# Pairing strands with a staphylococcal SRPBCC family protein

An exposed β-strand poses a double chemical problem: its backbone amides and carbonyls need hydrogen-bond partners, and its nonpolar side chains need cover from water. The target here, an SRPBCC family protein from Staphylococcus, offers such strands to a 74-residue minibinder. Every structure and outcome below is computed, and none has been measured.

Target sequence: MEWEIVNLDIEFKVNASVEKVFEAWTEPKIFKQWLYTSKKTNKIAQNQFEINGEWEIVDEREGKTYKATGTYMDIVKPYKLMYSFKMPQFSDLEYIITIEFIDLENETQVKFN

Starting binder: MKIKISIEMEVPKGEDLKKLAKFFADYFVKGILYFNGVDEVVGEIVEESEDEVIVRYRLPNGEEIVAIIRIIRR

Predicted structure:
């Protein structure tokens, strides 16, 4: 089987604070509710939120267990996350995910005008 | 604010990369909208080519989010 290395570069703008969006990615009580998307499943989330710390989500549905796990490679709160992602029940391959949260506007300056 | 996401992966040749691009765009947009009370978001592909997908998300308040996904093969 032939394999290729691919990057997906995704960008979008949203009207939200960087701090609130960063929290949605990093707080286990929050991200377990929208990740893998069934509110009726048993979900366990843990987050050792430090460089070299491990994160893990375990989701049980239809009698099967789905696990996603990874390790933080860089954290610059609230602007950057870099982490590995794998689902060991399917593959030993790891994805490397880098997320940048960029504040585009100085809303304080706009408000004073 | 702007969010930039890079996902480096090794995939089998012939994988439907446009489908993966949409899947990840949907996934990340859900995380952003959680605090706004929007927990079900489905994107519409409004433009696609071999190396780019553009997805539009309409929010209940009439705002929209446009995600641009570039596919880079190495």

In the starting model, the binder's first strand runs between target segments E2–V14 and I96–I102, making backbone hydrogen bonds to both. Its fourth strand pairs with target I5–E11, and its helix covers nonpolar side chains that include target F12 and W25. Each variant is built on the best design so far and compared with it, and swaps always refer to the binder.

## The paired strands

With E8R in the first strand and I69L in the fourth, the predicted complex seems just as tightly bound. Binder E8 makes a backbone hydrogen bond to target I96, whereas the arginine makes one to target T98 and lies against I5 and N7. Leucine at 69 covers target I10 as isoleucine does. Neither swap is kept.

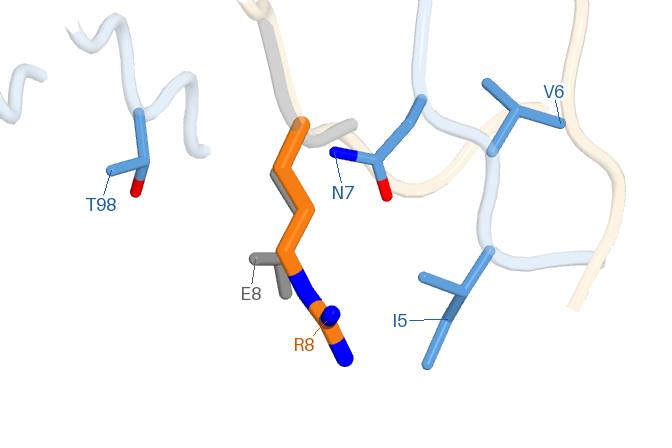
E8R, with the old binder laid onto the new pose, the old side chain in gray, the new one in orange and target I5, V6, N7 and T98 in blue. These views use one predicted model apiece and draw its polar contacts as dashes; only those that persist from model to model count as bonds in the text.

My guess from the prediction is that I68T and R73Y, both in the fourth strand, leave binding unchanged. Threonine keeps the backbone bond from position 68 to target E11. Binder R73 only grazes target E4, I5 and V6, while the tyrosine rests on E4 and V6. That fuller contact brings the pair no apparent advantage, and both are dropped.

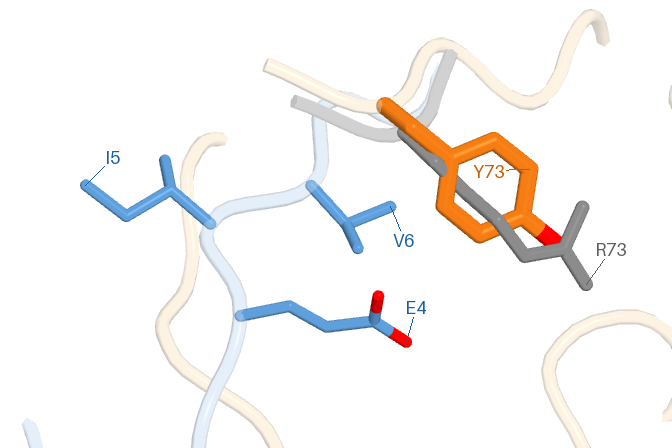
R73Y beside target E4, I5 and V6.

In our computational screen, I7L with V11I is predicted to weaken binding. Both first-strand positions keep their backbone bonds, to target L8 and E4 respectively. The leucine adds target L8 to the existing side-chain contact with I97, and the isoleucine reaches target V6, but binder M9 loses V6 and binder F24 loses L8. The new side chains may be displacing their neighbours, though I cannot separate the two swaps.

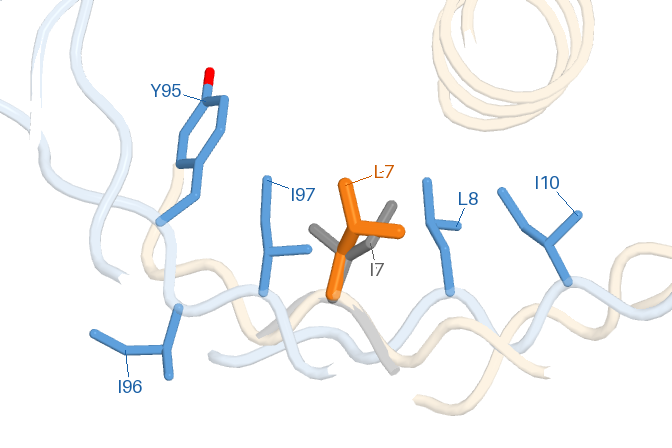
I7L among target L8, I10, Y95, I96 and I97.

## The start of the first strand and the helix

With K2E and F28Y, the modelled complex seems more tightly bound. Binder K2 forms a salt bridge with target E11; the glutamate puts a like charge there instead, staying against target K13 and L104 and keeping the backbone bond to I102. In the helix, F28 touches target F12 and W25, and the tyrosine retains W25.

These contacts do not explain the gain. Target K13 may favor an acidic neighbour, or the tyrosine hydroxyl may suit its surroundings, but neither swap is tested alone. Both are carried forward.

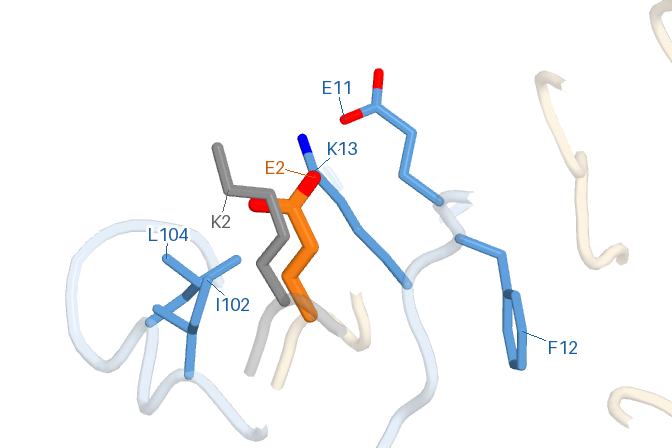
K2E near target E11, F12, K13, I102 and L104.

## Nonpolar side chains along the strands

Going by the model, my guess is that I69V leaves binding unchanged. Valine is a methylene shorter than isoleucine but still reaches target I10, so the extra carbon appears dispensable. The best design so far keeps I69.

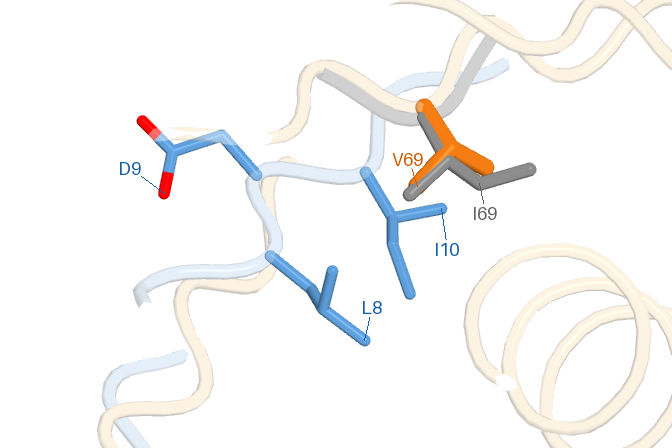
I69V opposite target L8, D9 and I10.

The screen predicts that I3V with E10P also leaves binding unchanged. Valine preserves both the backbone bond and the side-chain contact with target F12. Binder E10 leans on target W3, while the proline meets target L93 and Y95. Proline has no amide hydrogen and often disrupts strands, but position 10 makes no backbone bond to the target, which may be why it is tolerated. Neither swap is kept.

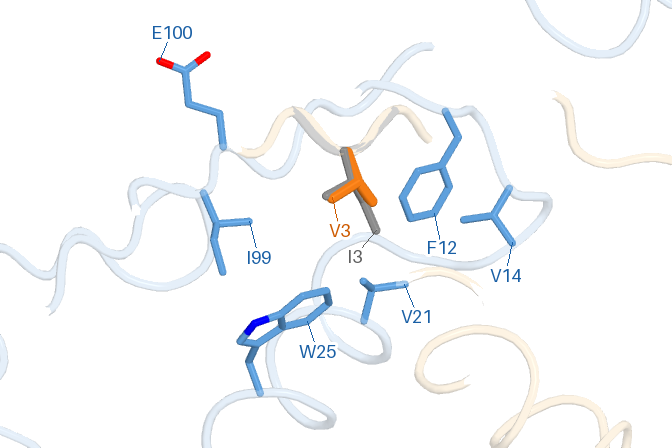
I3V with target F12, V14, V21, W25, I99 and E100.

With I7V, the predicted complex seems as tightly bound as before. In the best design so far, binder I7 bonds to the backbone of target L8 and sits against Y95 and I97. Valine gives up Y95 and keeps the rest, evidently at little cost. Isoleucine stays.

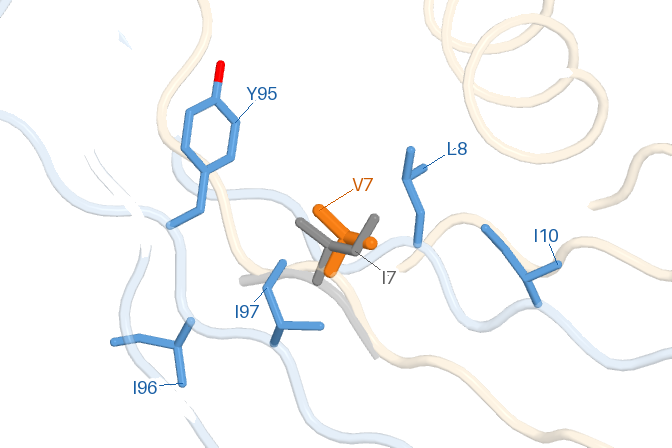
I7V facing target L8, I10, Y95, I96 and I97.

My guess from the calculation is that I7F weakens binding. The ring keeps the backbone bond and the contact with target I97, loses Y95, and reaches target L8 and I10. Valine also loses Y95, so that alone is an unlikely cause. I suspect that a bulky ring fits poorly between the paired strands, however much it touches.

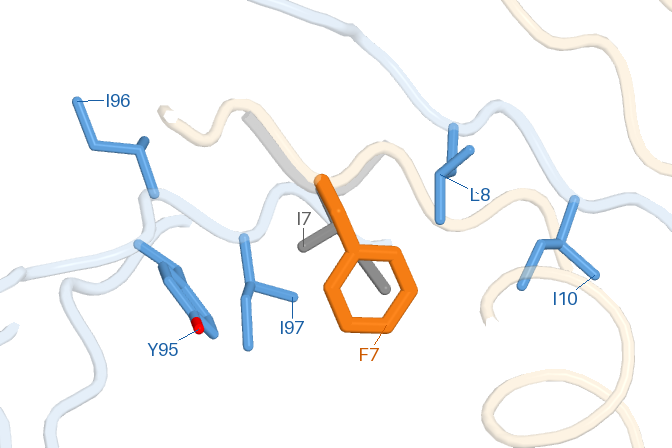
I7F amid target L8, I10, Y95, I96 and I97.

In our screen, I69L on its own is predicted to leave binding unchanged. Leucine again covers target I10, while nearby binder L20 gains target L8 and binder I71 loses it. Position 69 seems indifferent among these aliphatic side chains, and the swap is not kept.

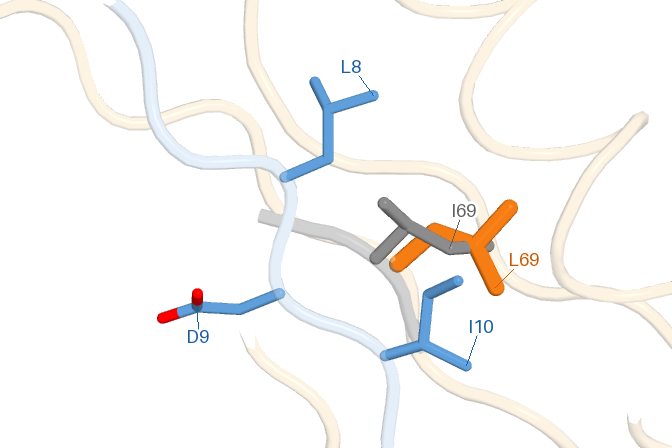
I69L across from target L8, D9 and I10.

## The helix

With L17F, the modelled complex seems far more loosely bound. Binder L17, early in the helix, rests on target V6. The phenylalanine variant yields no reliable bound arrangement, so I cannot read new contacts from it. The ring may be too large for the space between helix and strands, or it may disturb the binder's own fold.

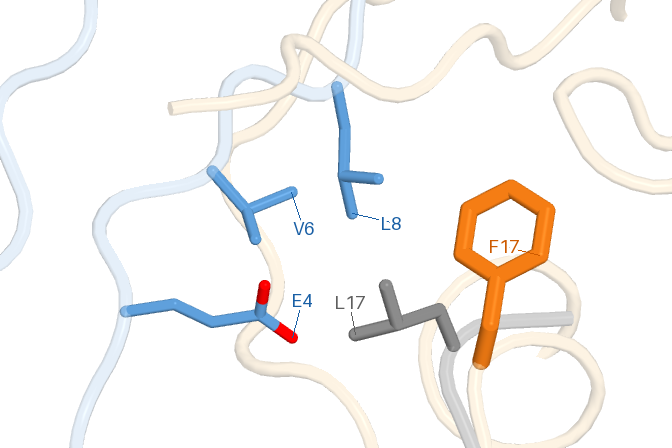
L17F, with the variant laid onto the earlier design's pose, near target E4, V6 and L8.

I would guess from the prediction that K30L leaves binding unchanged. The lysine only brushes target W34, and the leucine finds no consistent partner. A nonpolar side chain presumably adds little where it has no target surface to bury, and K30 stays.

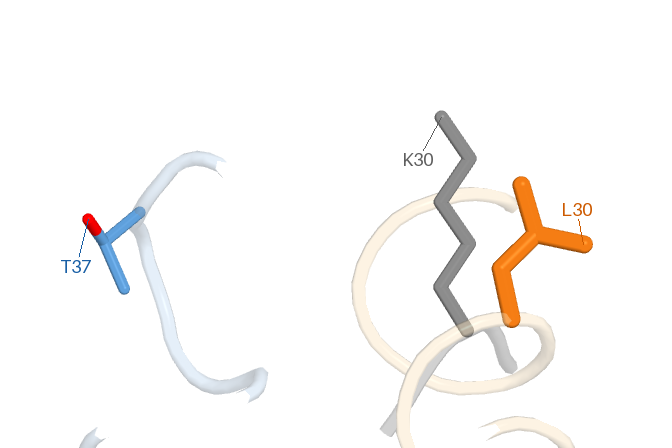
K30L with target T37.

## The strands beside target L8 and F12

Our screen predicts that I7T leaves binding unchanged. Threonine keeps the backbone bond to target L8 and the contact with Y95, but lets go of I97. Like valine and isoleucine, it branches at the β-carbon, a shape that favors strands. That shape may matter more here than being wholly nonpolar. The swap is not kept.

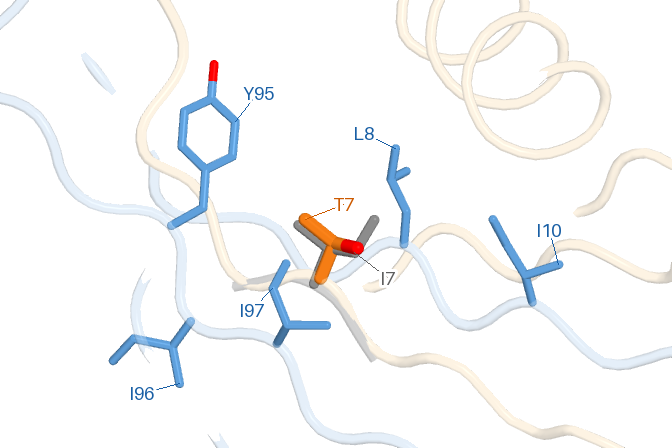
I7T next to target L8, I10, Y95, I96 and I97.

With I65V, the predicted complex seems more tightly bound. In the best design so far, this fourth-strand isoleucine touches target F12, and the smaller valine touches both F12 and V14. Binder Y28 also gains target L35, and binder N36 hydrogen-bonds to the backbone of target N15. I infer that trimming the side chain lets this end of the interface settle closer. This swap is made alone, so it earns the credit, and it is carried forward.

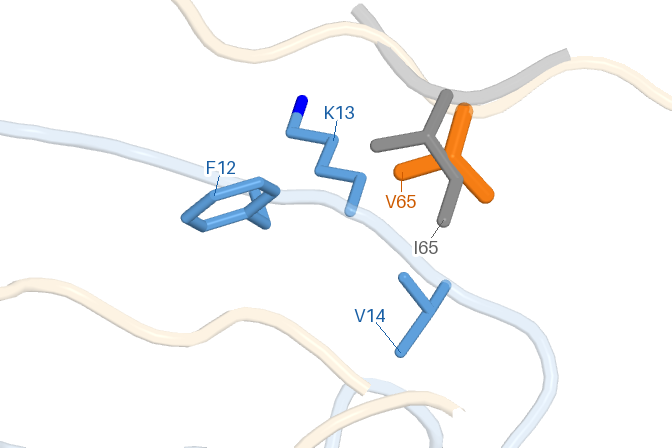
I65V against target F12, K13 and V14.

## The helix end and the first strand

My guess from the model is that K4T with F35N greatly weakens binding. Threonine keeps the backbone bond to target E100 but loses the lysine's contact with I102. Binder F35 spreads across target K20, E23, A24 and I30, whereas asparagine touches only A24 and hydrogen-bonds to the backbone of K20. A small amide is probably a poor substitute for that broad aromatic cover, though K4T may share the blame.

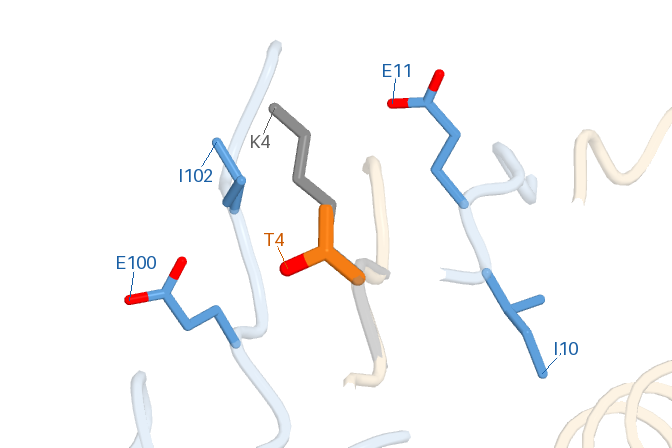
K4T near target I10, E11, E100 and I102.

In the computational screen, I7R with V11A is predicted to weaken binding. The backbone bonds to target L8 and E4 both survive. Arginine keeps target I97 but loses Y95, as does binder M9. A long, charged side chain seems ill suited to this nonpolar spot, and alanine favors strands less than valine does, so either swap could be responsible.

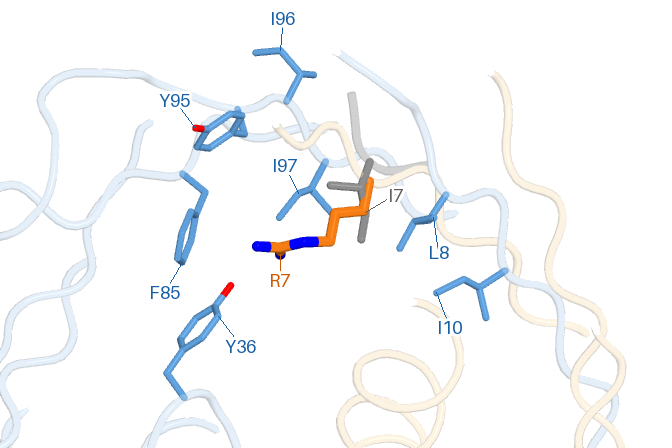
I7R among target L8, I10, Y36, F85, Y95, I96 and I97.

## The binder's tail and the first strand

With R74Q, the modelled complex seems just as tightly bound. The last residue keeps its backbone bond and contact with target I5, and glutamine adds a hydrogen bond to target N7. At a chain end, water probably competes well for such a bond. R74 stays.

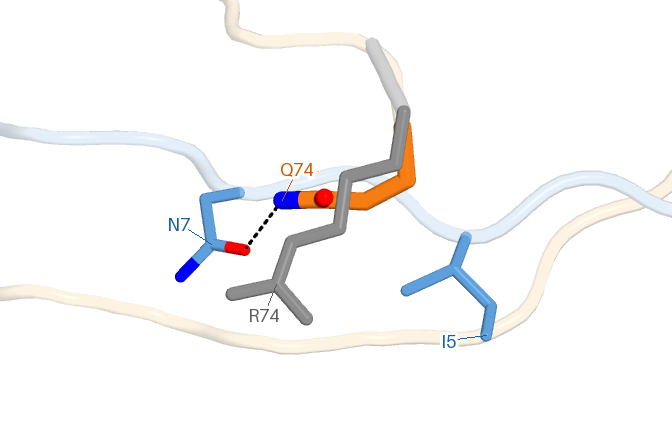
R74Q beside target I5 and N7.

My guess, on the computed result, is that M9I leaves binding unchanged. Methionine touches target V6, L8 and Y95; isoleucine keeps only Y95 and the backbone bond to V6. Binder V11 and L20 pick up target V6 and L8 respectively, which may compensate. The swap is not kept.

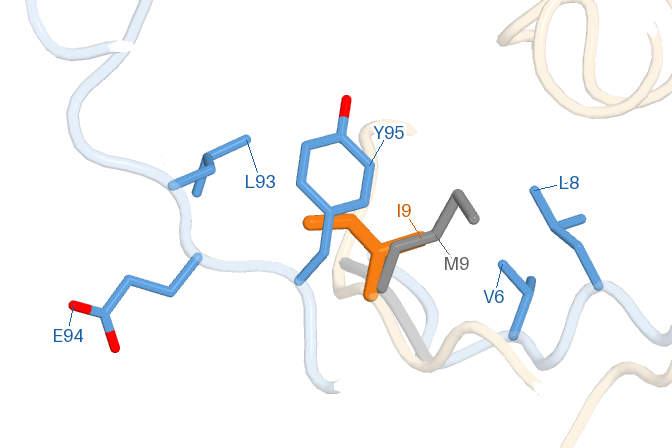
M9I with target V6, L8, L93, E94 and Y95.

The screen predicts that E2D leaves binding unchanged. Aspartate turns the glutamate's contact with target K13 into a salt bridge and keeps the backbone bond to I102, but it too sits near the like charge of target E11. Either acid seems acceptable, and E2 stays.

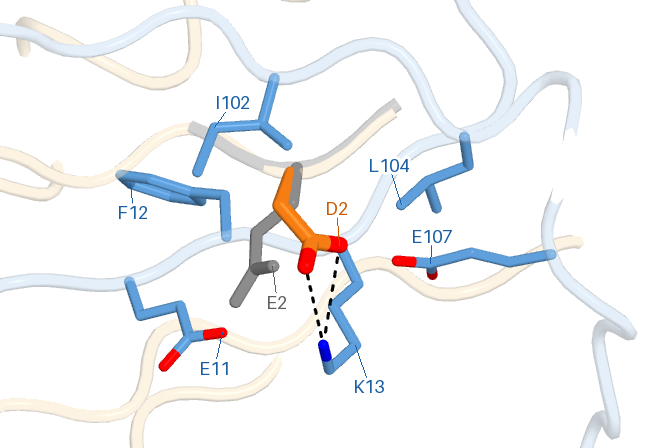
E2D near target E11, F12, K13, I102, L104 and E107.

With I3E, the predicted complex seems far more loosely bound. The backbone bond to target F12 persists, but the glutamate lies against nonpolar target V14 and near acidic D103. It probably pays both for shedding water and for charge repulsion. Strand neighbours point to opposite faces, which may explain why position 2 accepts an acid and position 3 does not.

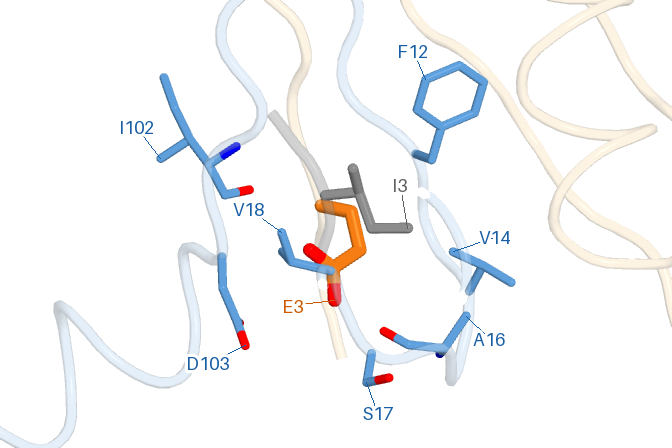
I3E, with the old binder laid onto the new pose, among target F12, V14, A16, S17, V18, I102 and D103.

## The whole interface

The best design overall carries K2E, F28Y and I65V. It is predicted to bind better than the start, and its interface is modelled with confidence. In this model, binder Y28 touches target I10, W25, L35 and Y36, and hydrogen-bonds to Y36.

Final binder: MEIKISIEMEVPKGEDLKKLAKFFADYYVKGILYFNGVDEVVGEIVEESEDEVIVRYRLPNGEEVVAIIRIIRR

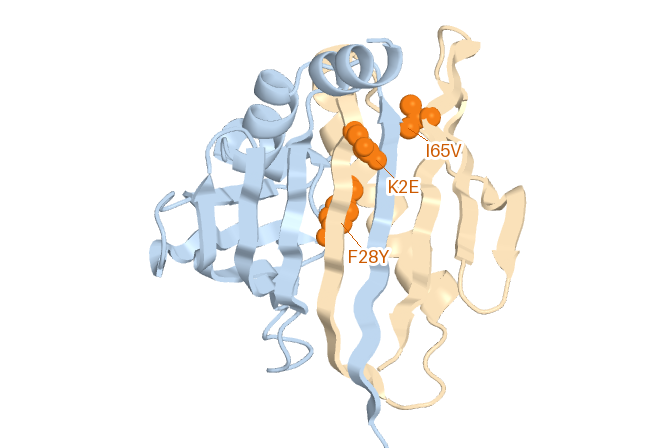
The final complex, with the target in pale blue, the binder in pale orange and the side chains that differ from the start as orange spheres.

The predictions favor a binder that pairs its first and fourth strands with the target's backbone and covers the adjoining nonpolar surface with well-fitted side chains. On the binder, that means a nonpolar isoleucine or valine at 3, a compact β-branched residue at 7, leucine at 17, valine at 65 against target F12 and V14, and an aliphatic residue at 69 over target I10. They also favor an acid at 2 together with tyrosine at 28, and keeping K4 and F35, although each pair is judged only jointly.

They disfavor an acid at binder position 3 and phenylalanine at 7 or 17, and cast doubt on leucine or arginine at 7 when position 11 also changes. Extra contacts at 73 and 74 bring no predicted gain. This target appears to reward a close fit more than added bulk.